The site on this target, a nucleotide modification associated domain-containing protein, posed a problem of mixed chemistry. Its largely helical surface placed leucine, isoleucine and phenylalanine close to glutamates, arginines and lysines. A binder had to cover the nonpolar groups while offering the charged ones some return for the water they lost. The starting binder was a 68-residue miniprotein that presented two helices to this surface.

Target sequence: MILEKLENNNIQYTNIFSIMKNPKFLDDSFEMICNKLLQIFIKKHKDYGKENILEIGELGIAFRINEKVSRLKNLITSNKKPVNENIEDSWYDIAVYAIIAMLYKKGYFQKLDLSPKNKK

Starting binder sequence: SREQLEYALRALKGILKMHQAELAKLQAELAESEDEEESEYIIDEIADKQHNIKETKKGIRATEAKLA

All structures and effects on binding described here came from computational prediction, not from experiment. Each design was made from, and compared with, the best one so far, called the reference. Changes were always in the binder.

## Design 1: positions 17 and 41

Changing lysine 17 to methionine and tyrosine 41 to threonine gave a lower predicted affinity. In the first helix, Lys17 had formed a salt bridge with target Glu55. In the second, Tyr41 had rested on target Glu85 and Asn86 and hydrogen-bonded to Asp89. Methionine lacks the charge and threonine the reach, but the complex was modelled too uncertainly to show which mattered.

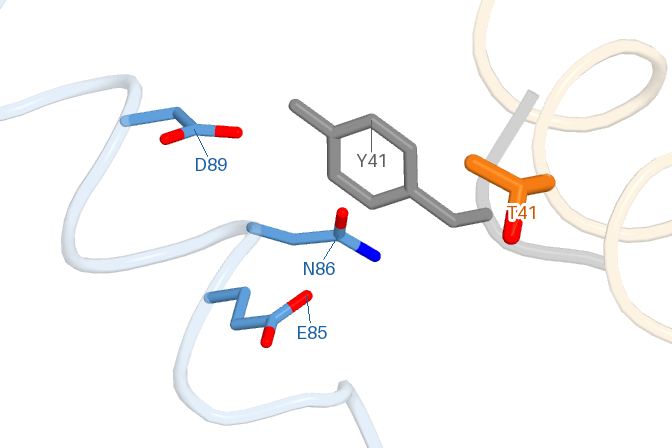
Tyrosine 41 to threonine near target Glu85, Asn86 and Asp89, with the old side chain gray, the new one orange and target residues blue. Here and below, any dashes link polar atoms that lie close in one sampled model; the text counts only contacts that most of the models share.

## Design 2: along the first helix

Predicted affinity was lower with isoleucine 15 to phenylalanine, lysine 17 to arginine, histidine 19 to threonine and glutamate 22 to aspartate. Ile15 had nestled among target Ile56, Gly60, Phe63 and Arg64, where a ring might have been cramped. The shorter residues at 19 and 22 might have fallen short of target Arg64. No reliable structure emerged to test either idea.

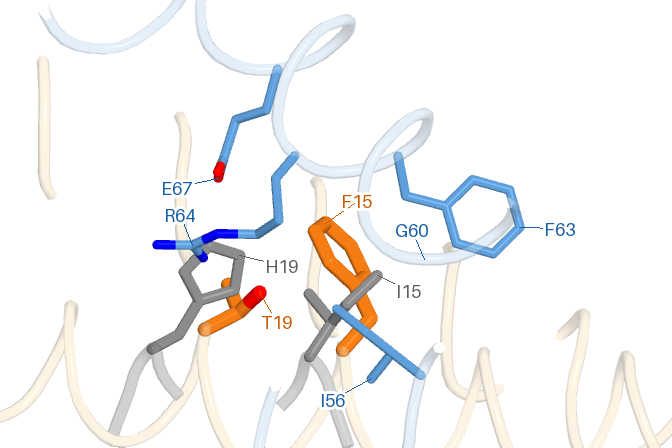
Isoleucine 15 to phenylalanine and histidine 19 to threonine, with target Ile56, Gly60, Phe63, Arg64 and Glu67.

## Design 3: positions 15 and 48

Isoleucine 15 to valine, with aspartate 48 to tyrosine, left predicted affinity about the same. Valine kept isoleucine's neighbours, and binder Ala11 gained contact with target Leu59. Tyr48 in the binder gave up aspartate's salt bridge with target Arg71, but still lay against it and hydrogen-bonded to the backbone of target Glu67. Gains and losses may have balanced, and the starting design remained the reference.

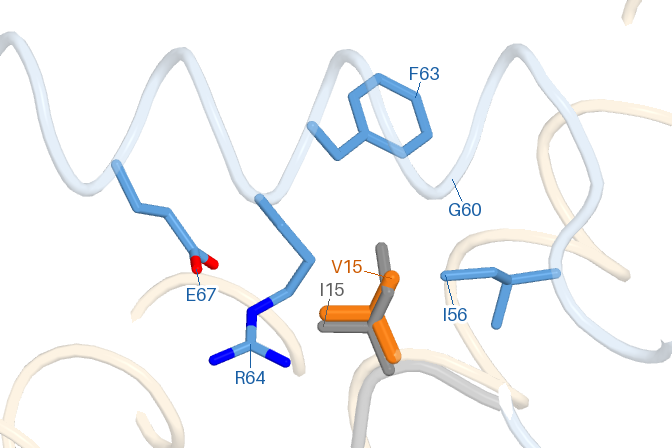
Isoleucine 15 to valine among target Ile56, Gly60, Phe63 and Arg64.

## Design 4: positions 7, 11, 17 and 19

The combination of tyrosine 7 to glutamine, alanine 11 to methionine, lysine 17 to histidine and histidine 19 to lysine lowered predicted affinity. Tyr7 had covered target Leu59 and hydrogen-bonded to the backbone of Glu58 and Leu59, while Ala11 had sat against target Ile56 and Phe63. The new binder could not be placed with confidence. Lost ring contact, crowding at 11 and a lysine near target Arg64 were all plausible causes.

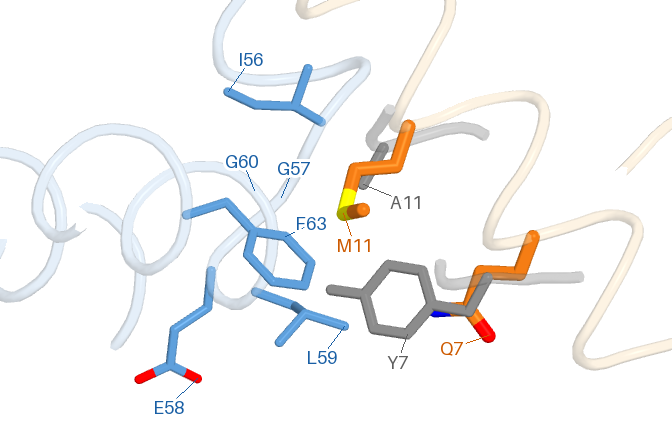
Alanine 11 to methionine and tyrosine 7 to glutamine beside target Ile56, Glu58, Leu59 and Phe63.

## Design 5: positions 7 and 11

With tyrosine 7 to glutamine and alanine 11 to tyrosine, predicted affinity was far lower. Again the binding mode was uncertain. Alanine lets a helix approach its partner closely, so a rigid ring at 11 may have held the binder away from target Ile56 and Phe63, though the loss of Tyr7 could also have contributed.

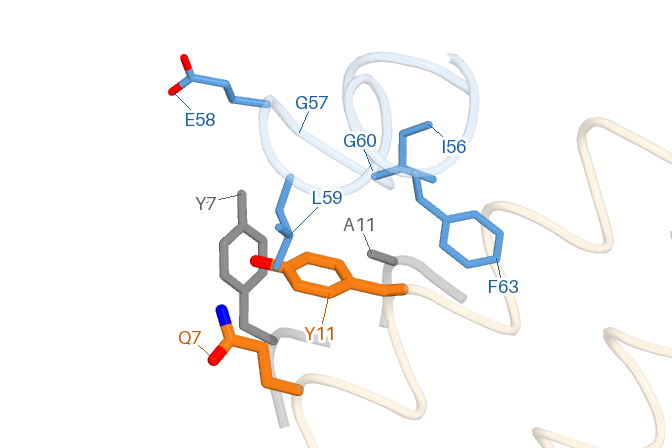
Alanine 11 to tyrosine and tyrosine 7 to glutamine beside target Ile56, Glu58, Leu59 and Phe63.

## Design 6: positions 8 and 19

Predicted affinity was essentially unchanged by alanine 8 to leucine and histidine 19 to leucine. Leu8 packed against target Leu59 and Phe63, which alanine had only grazed. Leu19, however, could not make histidine's hydrogen bonds to target Arg64 and Glu67. Binder Ala11 and Leu12 also lost touch with Phe63, and binder Glu45 lost its salt bridge to target Arg71. These losses may have offset the new packing, and neither change was kept.

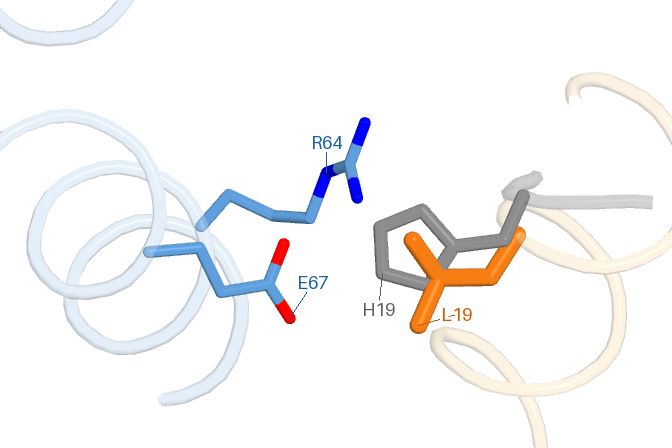
Histidine 19 to leucine beside target Arg64 and Glu67.

## Design 7: positions 12 and 15

Leucine 12 to phenylalanine and isoleucine 15 to glutamine together produced a lower predicted affinity. Both original residues had touched target Phe63. An amide is costly to bury in a nonpolar patch, and a larger ring at 12 may have fitted poorly, but the model offered no dependable arrangement to inspect.

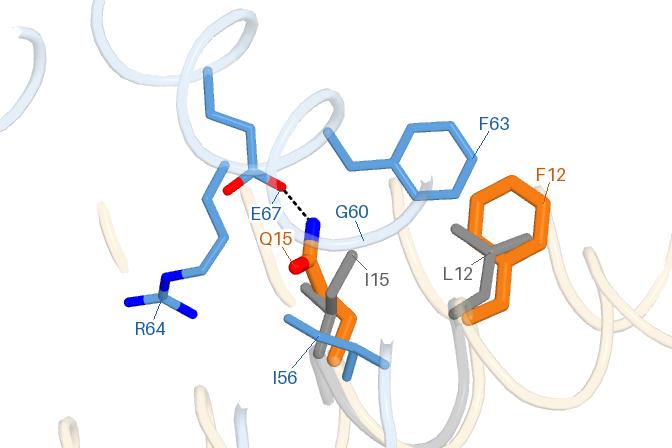
Isoleucine 15 to glutamine and leucine 12 to phenylalanine, with target Ile56, Gly60, Phe63 and Arg64.

## Design 8: positions 19 and 44

Histidine 19 to asparagine and aspartate 44 to asparagine raised predicted affinity. Asn19 preserved the hydrogen bonds to target Arg64 and Glu67 with a smaller side chain. An amide both accepts and donates hydrogen bonds, which suits a position between opposite charges. Asn44 bonded to target Asn86, whereas Asp44 had made a backbone hydrogen bond with target Arg71. Either change could have supplied the gain, and both entered the new reference.

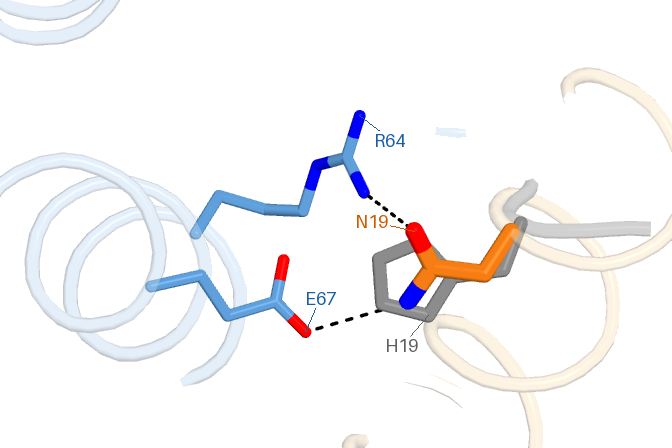
Histidine 19 to asparagine beside target Arg64 and Glu67.

## Design 9: positions 15 and 56

Predicted affinity was higher after isoleucine 15 to valine and threonine 56 to arginine. Thr56 had scarcely reached target Glu67, but Arg56 formed a salt bridge with it and lay against target Phe63. Val15 kept the existing packing, making arginine the likelier contributor, though it was not tested alone. Among other shifts, binder Glu40 paired with target Lys80, Ala11 moved from target Phe63 to Leu59, and Tyr41 exchanged its hydrogen bond with target Asp89 for one with Arg71. This design became the reference.

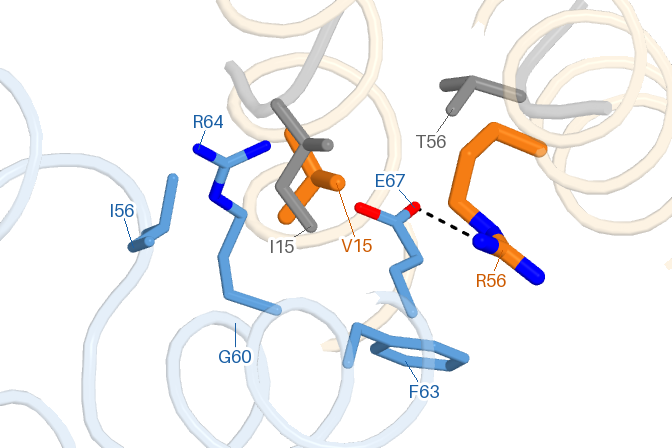
Isoleucine 15 to valine and threonine 56 to arginine, with target Ile56, Gly60, Phe63, Arg64 and Glu67.

## Design 10: positions 12, 17, 40 and 48

A lower predicted affinity followed leucine 12 to lysine, lysine 17 to glutamine, glutamate 40 to arginine and aspartate 48 to asparagine. Lys12 still touched target Phe63, and Asn48 still touched target Arg71. The salt bridges from 17 to target Glu55 and from 40 to target Lys80 disappeared, as did a hydrogen bond that binder Asn44 had by then formed with Arg71. Lost polar pairing seemed the simplest explanation.

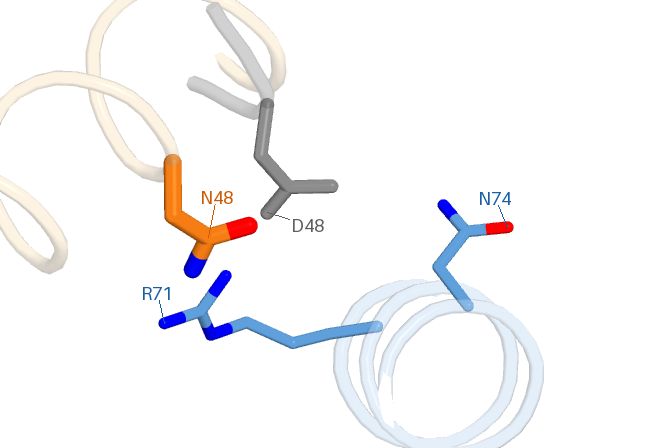
Aspartate 48 to asparagine near target Arg71 and Asn74.

## Design 11: positions 8, 33, 41 and 45

Alanine 8 to leucine, serine 33 to asparagine, tyrosine 41 to glutamine and glutamate 45 to tyrosine gave a higher predicted affinity. Leu8 again covered target Leu59 and Phe63. Tyr45 lay against target Arg71, as glutamate had, but offered an aromatic face, often a good partner for arginine. These features may have outweighed the losses: Gln41 gave up tyrosine's hydrogen bonds to target Arg71 and Asn86 and its packing on Leu75, and binder Asn19 released target Arg64. Loop residue 33 made no lasting contact before or after. All four changes passed into the reference.

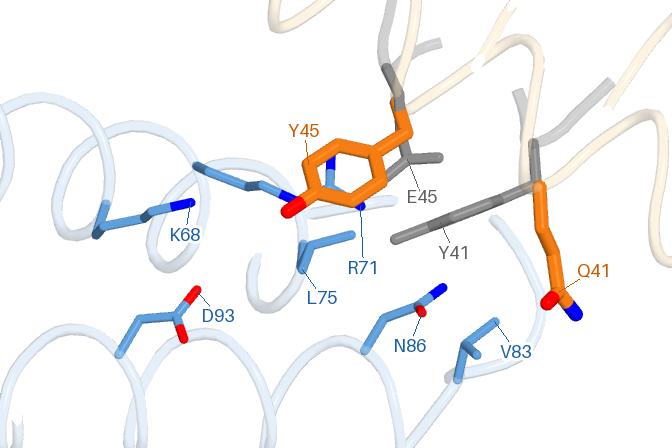
Tyrosine 41 to glutamine and glutamate 45 to tyrosine, with target Arg71, Leu75, Val83 and Asn86.

## Design 12: along the second helix

Predicted affinity fell sharply with glutamate 40 to arginine, glutamine 41 to lysine, tyrosine 45 to isoleucine and arginine 56 to isoleucine. The salt bridges to target Lys80 and Glu67 were gone, Ile45 only brushed target Arg71, and Lys41 remained peripheral, like the glutamine before it. The second helix had apparently lost its hold at several points at once.

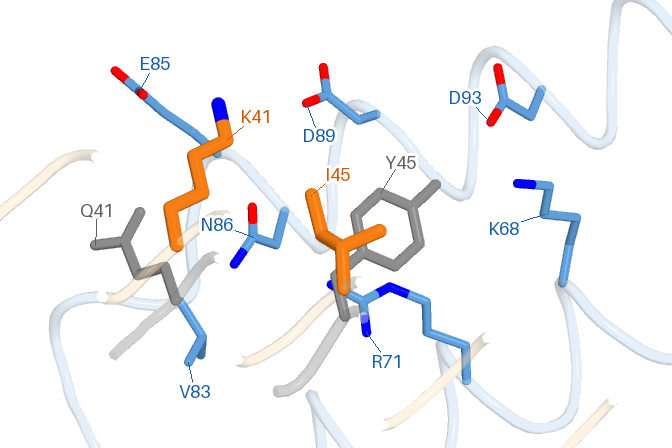
Glutamine 41 to lysine and tyrosine 45 to isoleucine, with target Arg71, Val83, Glu85 and Asn86.

## Design 13: positions 11 and 15

For alanine 11 to serine with valine 15 to isoleucine, predicted affinity was lower. Ser11 left target Leu59 for Ile56, hydrogen-bonding to its backbone, and Ile15 added contact with target Phe63. The contacts did not explain the decline. Since isoleucine and valine had looked similar in design 3, suspicion fell on serine, which favors helices less than alanine and is costlier to bury.

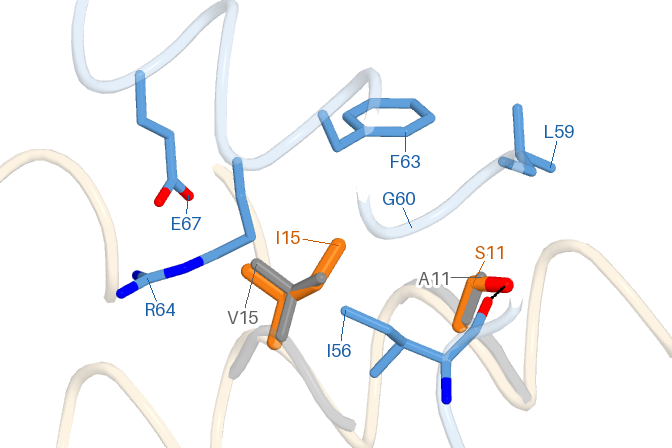
Valine 15 to isoleucine and alanine 11 to serine, with target Ile56, Leu59, Gly60 and Phe63.

## Design 14: positions 40 and 56

Glutamate 40 to glutamine and arginine 56 to alanine made predicted affinity much lower. The changes removed the charges that had paired with target Lys80 and Glu67. Although the resulting complex was uncertain, the outcome suggested that at least one of these salt bridges mattered considerably.

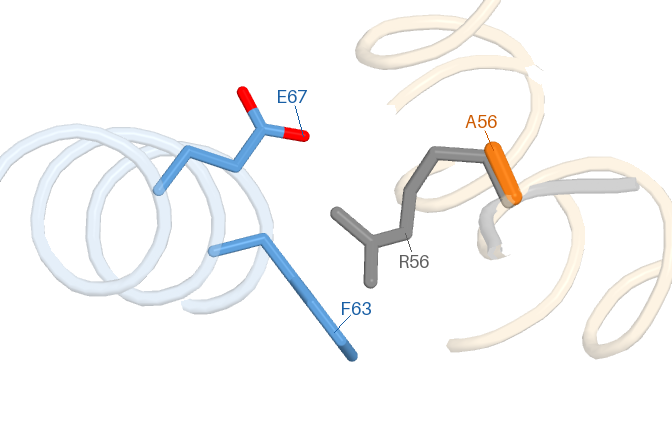
Arginine 56 to alanine near target Phe63 and Glu67, with the variant laid onto the reference's pose.

## Design 15: positions 12, 14, 45 and 52

Predicted affinity dropped far below the reference with leucine 12 to histidine, glycine 14 to arginine, tyrosine 45 to leucine and asparagine 52 to glutamine. Leu12, Tyr45 and Asn52 had rested on target Phe63, Arg71 and Glu67, respectively, and Gly14 had lain near target Glu55 and Ile56. Added polarity at 12, bulk at 14 or the missing ring at 45 could have been responsible, but no trustworthy model distinguished them.

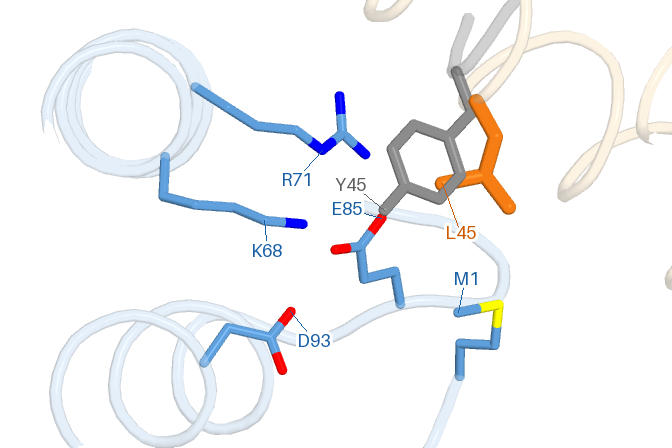
Tyrosine 45 to leucine, with target Lys68, Arg71, Glu85 and Asp93.

## Design 16: positions 22 and 45

Changing glutamate 22 to glutamine and tyrosine 45 to glutamate resulted in lower predicted affinity. Gln22 lost the salt bridge with target Arg64, although binder Asn19 regained its hydrogen bond there. Glu45 made only marginal contact with target Arg71 and Asn86 and did not recover its original salt bridge. Opposite charge alone seemed no guarantee of pairing.

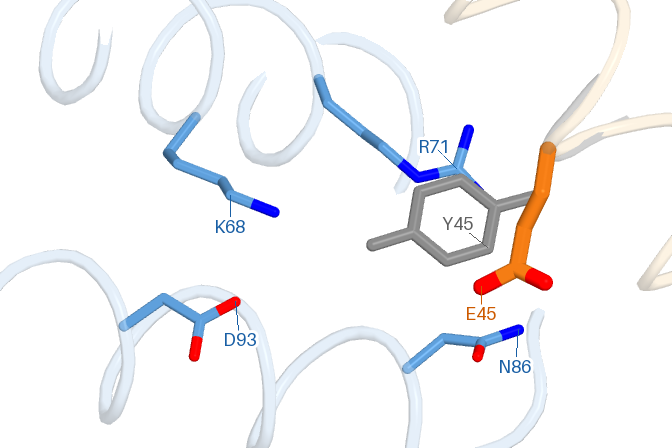
Tyrosine 45 to glutamate, with target Lys68, Arg71, Asn86 and Asp93.

## Design 17: positions 8, 19, 25 and 45

A far lower predicted affinity came from leucine 8 to isoleucine, asparagine 19 to tryptophan, lysine 25 to methionine and tyrosine 45 to aspartate. Lys25 had hardly met target Tyr48, but the other residues had engaged target Leu59, Phe63, Glu67 and Arg71. Tryptophan may have crowded the polar site at 19, and aspartate offered Arg71 no ring. Without a well-defined complex, these remained conjectures.

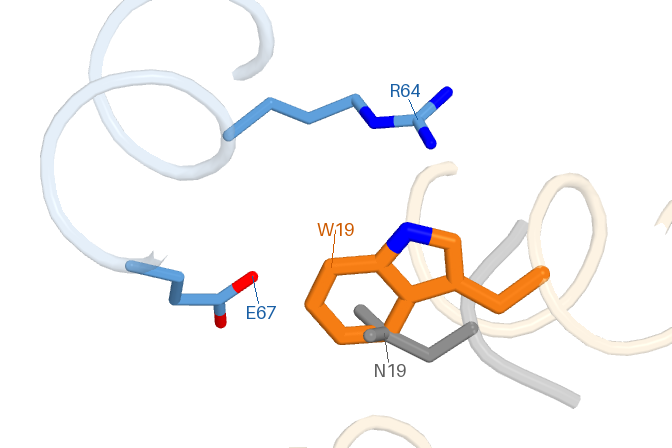
Asparagine 19 to tryptophan beside target Arg64 and Glu67.

## Design 18: positions 11 and 48

Alanine 11 to aspartate, together with aspartate 48 to glutamate, lowered predicted affinity greatly. Ala11 had touched target Leu59, and Asp48 target Arg71. The new contacts could not be established. Position 48 had accepted tyrosine in design 3, so a charge pressed against the nonpolar patch at 11 seemed the likelier cause.

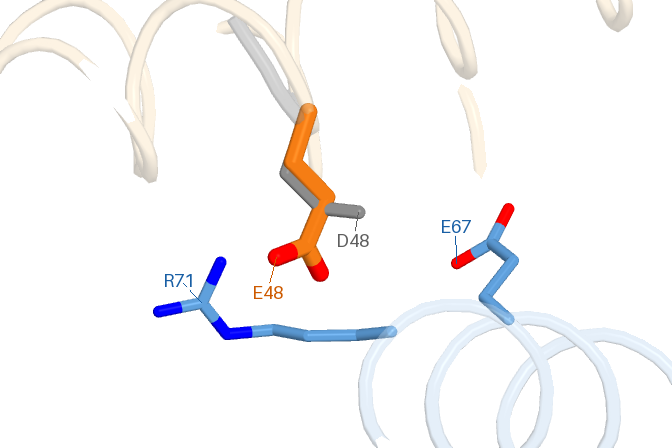
Aspartate 48 to glutamate near target Glu67 and Arg71, with the variant laid onto the reference's pose.

## What the predictions favored

Design 11 was the best overall, with a confidently modelled interface and a predicted affinity far higher than that of the start. It carried Leu8, Val15, Asn19, Asn33, Gln41, Asn44, Tyr45 and Arg56.

Final binder sequence: SREQLEYLLRALKGVLKMNQAELAKLQAELAENEDEEESEQIINYIADKQHNIKERKKGIRATEAKLA

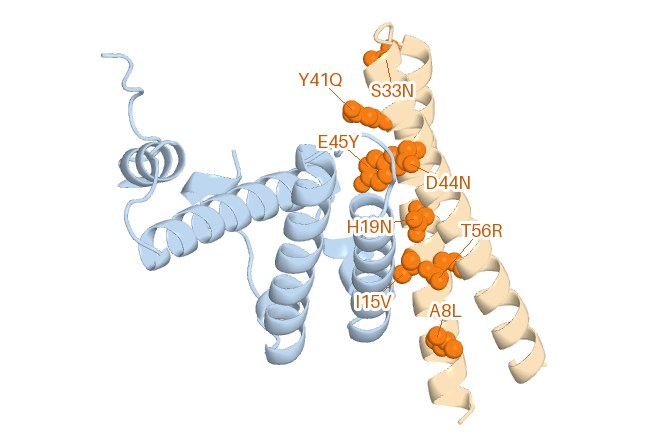
The final complex, with the target pale blue, the binder pale orange and side chains that differ from the start as orange spheres.

Because changes always came in groups, each preference was an inference. Over target Ile56, Leu59, Gly60 and Phe63, the predictions favored closely fitted, largely nonpolar side chains on the binder: tyrosine at 7, leucine at 8 and 12, alanine at 11, and valine or isoleucine at 15. Around this patch they favored complementary charges, with binder Lys17 facing target Glu55, Glu22 facing Arg64, Glu40 facing Lys80 and Arg56 facing Glu67. Small amides suited binder positions 19 and 44, which hydrogen-bonded to target Glu67 and Arg71, and tyrosine at 45 gave Arg71 an aromatic surface. The choices to avoid, on these predictions, were larger or polar residues at 11, a ring or amide at 15, aliphatic or acidic replacements for Tyr45, and removal or reversal of the paired charges, especially at 40 and 56.